Changes to an antibody Fv against a fungal stress-response A/B barrel protein

The starting design is an antibody Fv that sits across helices and a neighbouring strand of a stress-response A/B barrel domain-containing protein from Tremellomycetes. All structures and binding outcomes here are computed, and none is measured.

Target: MGKIIHIVLWKLKGNHEVAKEAISALYKVPGAESMKLGPPLIDARAKGFNWGLYSVFSSSEALQKYAVSEEHVKVVENNVKPNIEDILAYDFELDA

Starting design: VH: EVQLVQSGAEVKKPGESLKISCKGSGYKFTFYEIHWVRQAPGQRLEWMGSIDAFNGRPAYNQKFKDRFVFSLDTSVSTAYLQISSLKAEDTAVYYCARGQAVLLKYWGQGTTVTVSS VL: DIQMTQSPSSVSASVGDRVTITCSASQGSRYTFNWYQQKPGKAPKLLIYHVDSLQSGVPSRFSGSGSGTDFTLTISSLQPEDFATYYCQYNYYGIYTFGGGTKLEIK

Binder residues are marked HC (heavy chain) or LC (light chain) and numbered sequentially along each chain. Unmarked residues are the target's.

HC F31 and HC Y32 meet around E77, while HC F54 covers K81 and I84 to D86, and HC R57 pairs with D86. HC A101, HC L103 and LC H50 surround V68. LC R30 reaches S60 and E93.

1. HC Y32->E + HC N55->D + LC H50->R. The tyrosine hydrogen-bonds to E77, the asparagine grazes D86, and the histidine rests against Q64 and V68. Predicted outcome of this mutant: it greatly destabilizes the complex. No reliable pose emerges, but placing carboxylates beside E77 and D86 probably causes repulsion.

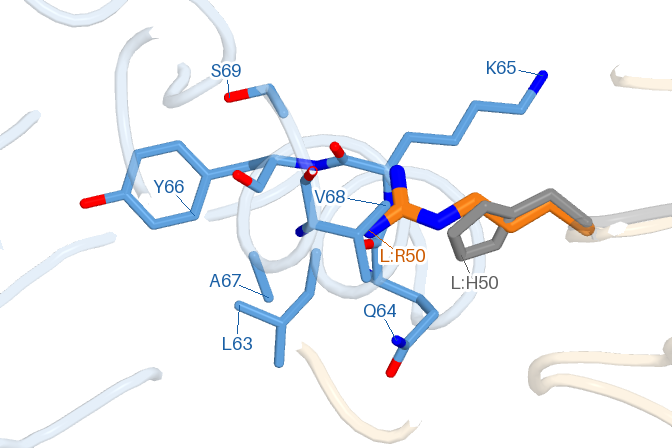
LC H50->R overlaid on the earlier pose near Q64, K65 and V68, with the old side chain gray, the new one orange and target residues blue. Throughout, dashed lines are the polar contacts of just the one model drawn; the text goes by what most predictions agree on, which may be fewer bonds.

2. HC F54->W + HC V102->Q + LC R30->T. The phenylalanine covers K81 and I84 to D86, and the valine brushes Q64. The arginine makes a salt bridge to E93 and a backbone hydrogen bond to S60. The computed verdict is sharply reduced binding. The new contacts are uncertain. Tryptophan may be too bulky here, though its effect is not isolated.

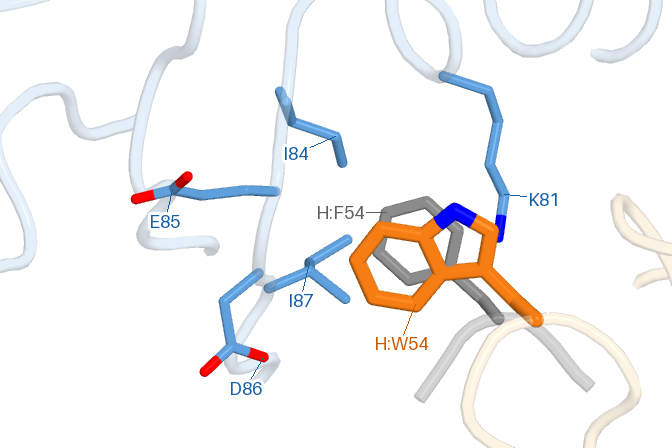
HC F54->W beside K81 and I84 to I87.

3. HC V102->I + LC S29->A. The valine only skims Q64, and the serine has no lasting contact. Under this mutant, interaction with the target is predicted to be essentially unaffected, so the starting design remains the running best. Isoleucine still skims Q64 and alanine just reaches M1, suggesting that neither buries much new surface.

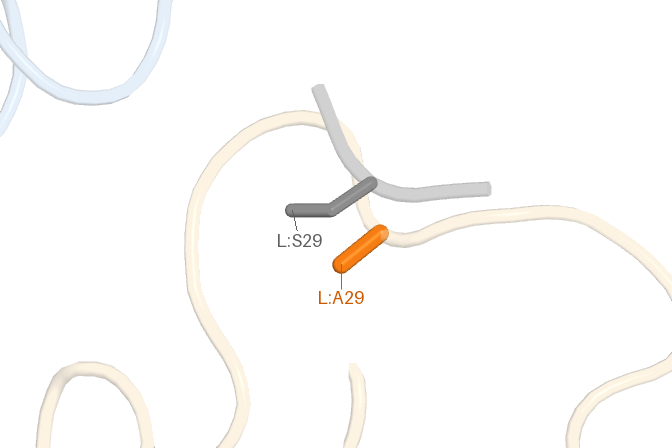
LC S29->A, with no target residue near enough to draw.

4. HC F31->Y + LC Y96->L. The phenylalanine lies against E77, K81 and P82, while LC Y96 has no steady partner on the target. With these changes, the modelled association seems to improve, and both enter the running best. HC Y31 packs against K81 and P82, and the leucine stays uninvolved. A hydroxyl may suit this charged patch, but the contacts do not explain the gain.

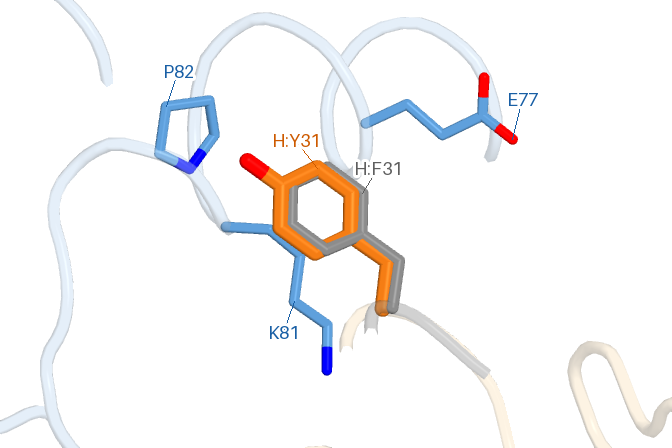
HC F31->Y beside E77, K81 and P82.

5. HC Y31->E + HC F54->D + LC F33->L. The two HC rings share K81 and cover P82 and I84 to D86, respectively. LC F33 makes no regular contact. Should these changes be adopted, the target is expected to be held far more weakly. The pose is unresolved. Exchanging broad rings for carboxylates probably sacrifices packing and repels E77, E85 and D86.

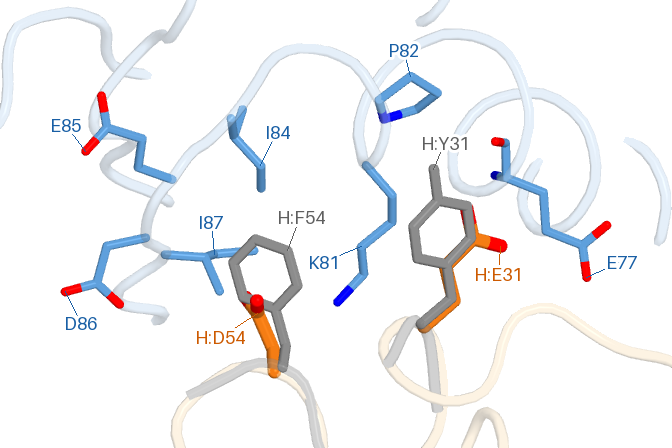
HC F54->D + HC Y31->E overlaid on the earlier pose near E77, K81, E85 and D86.

6. HC Y31->F + HC A101->L + LC Y93->S. HC Y31 meets K81 and P82, the alanine sits against A67, and LC Y93 grazes E93. Predicted outcome of this set: it destabilizes the complex. No dependable contacts can be assigned. Since the starting design accommodates HC F31, crowding of the helix by leucine is a likelier cause of the lost pose.

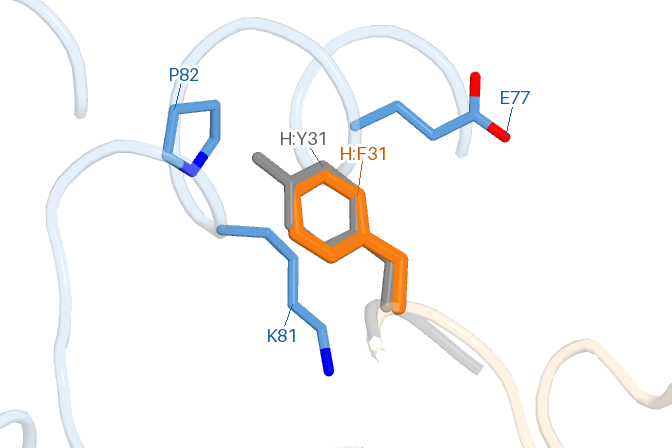
HC Y31->F beside E77, K81 and P82.

7. HC Y32->W + HC N55->Y. The tyrosine packs against and hydrogen-bonds to E77, while the asparagine lightly contacts D86 and I87. The predicted verdict on this pair is greatly reduced binding. The binder cannot be placed reliably. Losing the hydroxyl that serves E77, or adding bulk at either site, could be responsible.

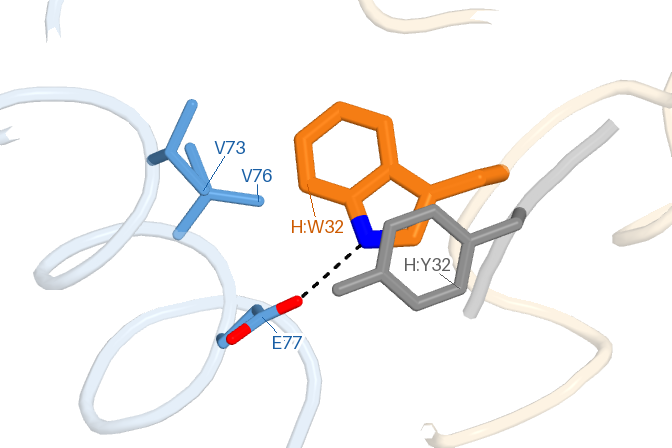
HC Y32->W beside V73, V76 and E77.

8. HC F54->W + HC R57->K + LC R30->Y. The phenylalanine covers K81 and I84 to D86, HC R57 pairs with D86, and LC R30 engages M1, S60 and E93. Under this mutant, interaction is predicted to be strongly disfavoured. Its geometry is uncertain. A second loss involving HC W54 suggests a poor fit for the larger ring, without proving it.

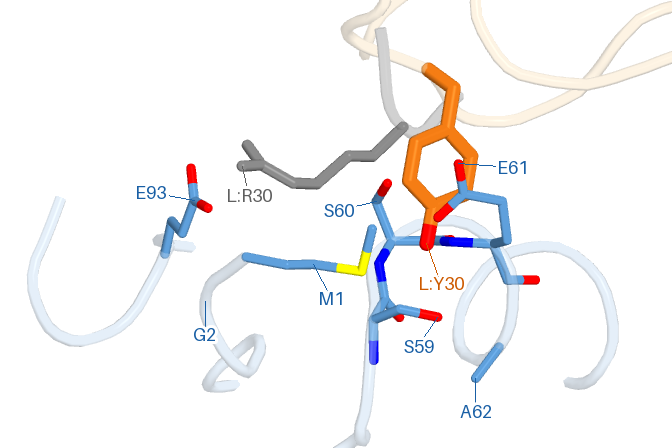
LC R30->Y overlaid on the earlier pose near M1, S60 and E93.

9. HC F54->L + HC N55->Y + HC R57->S. All three old residues meet the strand at D86, through packing, a glancing contact and a salt bridge, respectively. With these changes, the modelled association seems to deteriorate severely. No convincing pose results. Leucine may fail to replace the flat ring, though the other changes could also contribute.

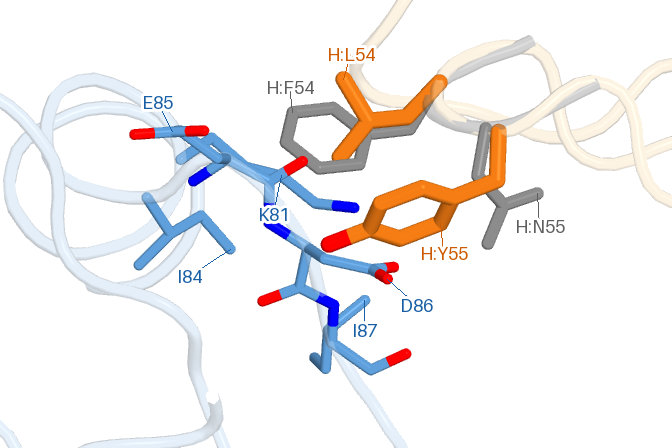
HC F54->L + HC N55->Y overlaid on the earlier pose near K81 and I84 to I87.

10. HC Y32->F + HC A101->L. The tyrosine hydrogen-bonds to E77, and the alanine contacts A67. Should this pair be adopted, the target is expected to be held much more weakly. The new interface is undetermined. Phenylalanine cannot donate that hydrogen bond, which may compound any crowding from leucine.

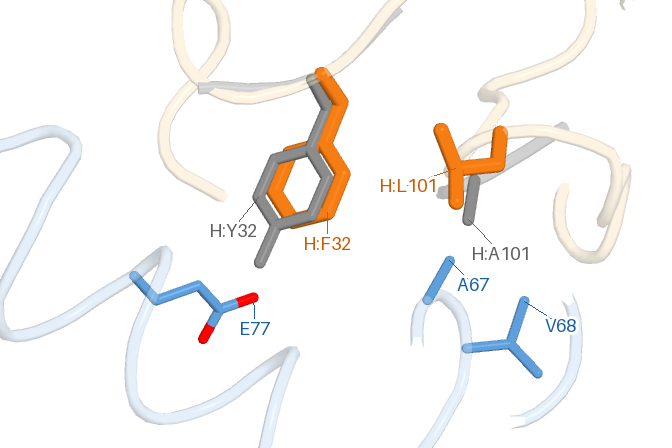
HC A101->L + HC Y32->F beside A67, V68 and E77.

11. HC Q100->F + LC N91->M. The glutamine rests on V73, and the asparagine hydrogen-bonds to Q64. Predicted outcome of this pair: it stabilizes the complex, and both changes join the running best. Phenylalanine spreads over H72, V73 and V76, while methionine trades the hydrogen bond for packing against Q64. Burying the valine-rich helix face plausibly helps, although neither change is tested alone.

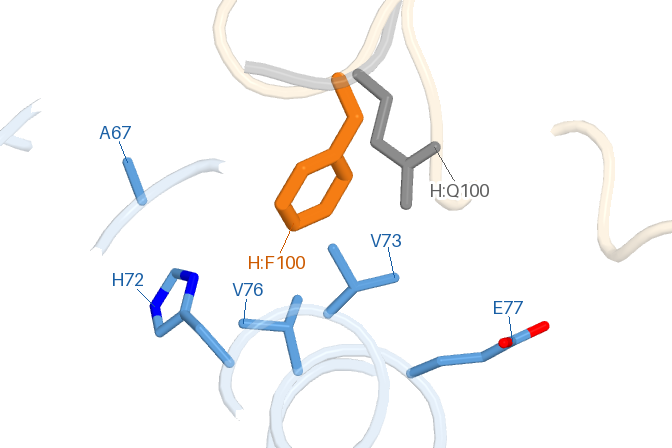
HC Q100->F beside H72, V73 and V76.

12. HC N55->L + HC A101->S. The asparagine brushes D86, while the alanine contacts A67 and makes a backbone hydrogen bond to Q64. The computed verdict is reduced binding. Leucine gains packing against I87 and serine keeps both alanine contacts, so the contacts leave the loss unexplained. Burying a hydroxyl against A67 may carry a cost.

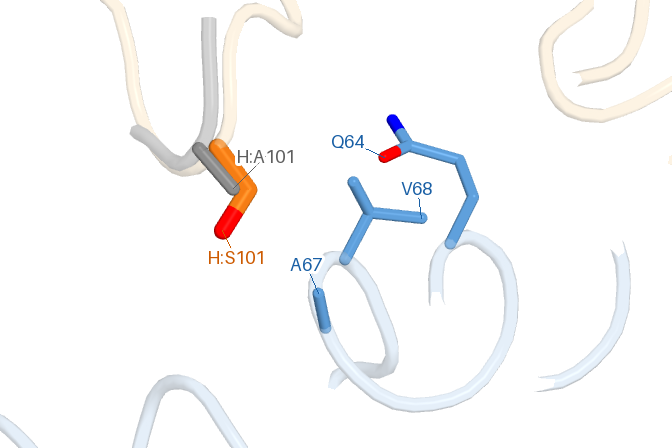
HC A101->S beside Q64, A67 and V68.

13. HC Y31->L + LC Y31->L. The HC tyrosine lies across E77, K81 and P82, and the LC tyrosine just reaches S60. Under this mutant, interaction is expected to be heavily disfavoured. No trustworthy pose is found. Branched leucine may cover the lysine chain and proline less well than a ring does, but the LC change could matter too.

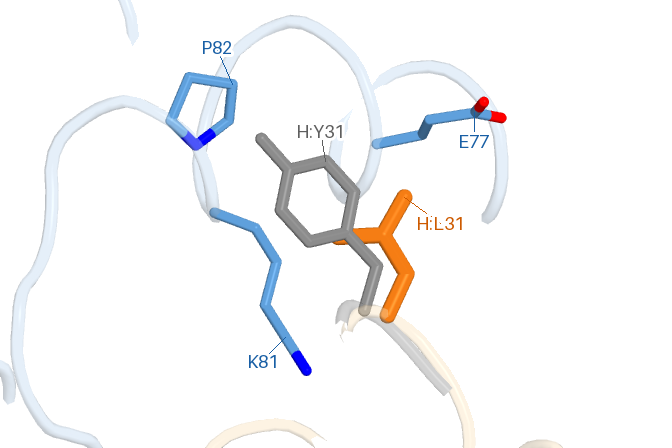
HC Y31->L beside E77, K81 and P82.

14. HC F100->Q + LC S29->G + LC Y49->L. The phenylalanine covers H72, V73 and V76, the serine grazes M1 and S60, and the framework tyrosine meets V68. With these changes, the modelled association seems to deteriorate. Glutamine retains only V73, and leucine scarcely reaches V68. The lost packing probably outweighs glycine's new backbone hydrogen bond to S60.

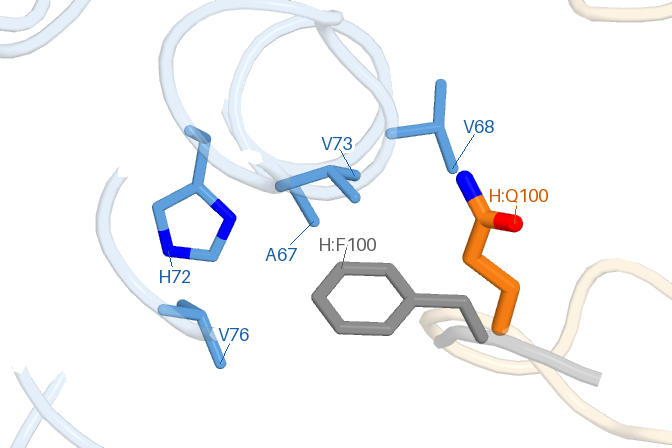
HC F100->Q beside H72, V73 and V76.

15. HC L103->I + LC Y49->M. Both old residues press against V68. Should this pair be adopted, the target is predicted to be held more weakly. Both replacements still contact V68, and LC Y31 gains a backbone hydrogen bond to S60. These contacts do not account for the loss, which may reflect side-chain shape.

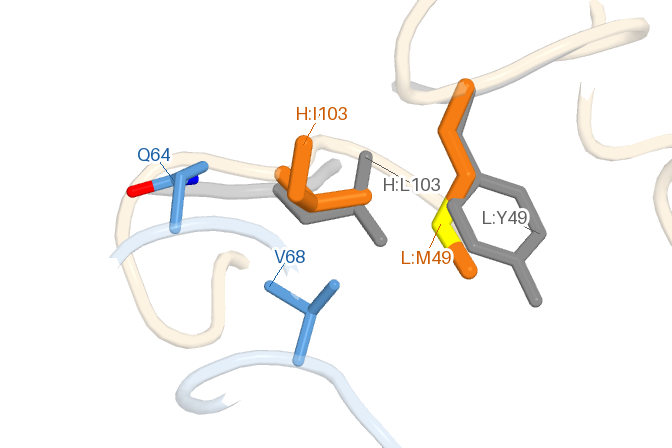
HC L103->I + LC Y49->M beside Q64 and V68.

16. HC L103->Y + LC Y31->F + LC M91->S. The leucine meets V68, the tyrosine skims S60, and the methionine lies against Q64. Predicted outcome of this set: it strongly destabilizes the complex. HC Y103 loses steady contact, LC S91 only grazes Q64, HC F100 loses V76, and HC A101 loses its hydrogen bond to Q64. New packing links LC F31 to E61 and K65, HC V102 to V68, and LC Y93 to L63. The binder apparently shifts at the expense of its central contacts.

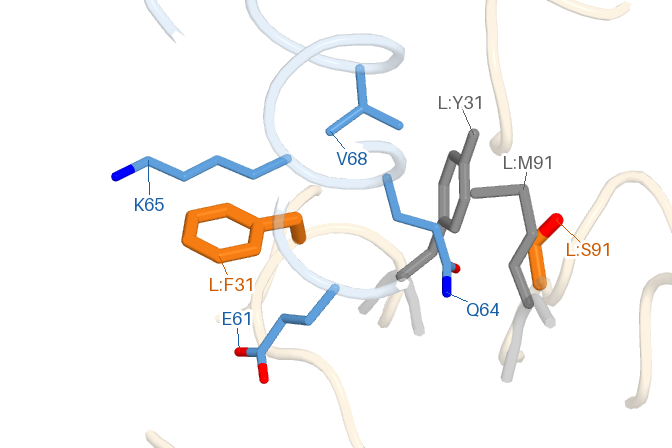
LC Y31->F + LC M91->S near E61, Q64 and K65, with the old binder overlaid on the new pose.

17. HC R57->Y + HC V102->Y + LC R30->G. In the running best, neither HC residue holds a steady target contact, while LC R30 contacts M1, hydrogen-bonds to S60 and pairs with E93. The predicted verdict is greatly improved binding, and all three changes are kept. Neither new tyrosine engages the target steadily, and glycine retains only the backbone bond to S60. LC Y31 now packs against S60, and LC H50 hydrogen-bonds to the E61 backbone. Glycine may let the LC settle closer, though the tyrosines could help indirectly.

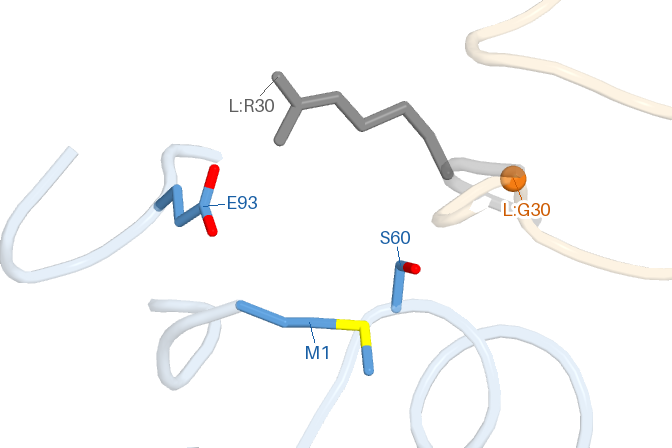
LC R30->G beside M1, S60 and E93.

The overall best is mutant 17, which has a confidently modelled interface and is predicted to bind far better than the start. It carries HC F31->Y + HC R57->Y + HC Q100->F + HC V102->Y + LC R30->G + LC N91->M + LC Y96->L.

Final design: VH: EVQLVQSGAEVKKPGESLKISCKGSGYKFTYYEIHWVRQAPGQRLEWMGSIDAFNGYPAYNQKFKDRFVFSLDTSVSTAYLQISSLKAEDTAVYYCARGFAYLLKYWGQGTTVTVSS VL: DIQMTQSPSSVSASVGDRVTITCSASQGSGYTFNWYQQKPGKAPKLLIYHVDSLQSGVPSRFSGSGSGTDFTLTISSLQPEDFATYYCQYMYYGILTFGGGTKLEIK

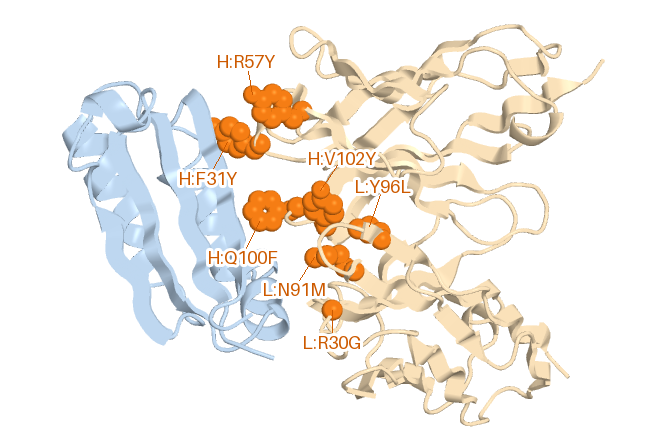
The final complex, with the target pale blue, the binder pale orange and side chains that differ from the start as orange spheres.

The predictions favour aromatic packing across this target: HC Y31 on E77, K81 and P82, HC F54 along I84 to I87, and HC F100 over H72, V73 and V76, with HC Y32 hydrogen-bonding to E77. Around Q64, A67 and V68, they favour a small HC A101 accompanied by HC L103, LC Y49 and LC M91. Near S60 and E61, they favour backbone hydrogen bonds from LC S29 and LC G30, supported by LC Y31 and LC H50. Neither starting salt bridge appears essential.

Because changes come in groups, these preferences remain inferences. The predictions argue against acidic residues facing E77, E85 or D86, leucine in place of the interface rings, tryptophan at HC 32 or HC 54, and extra bulk at HC 101 or HC 103.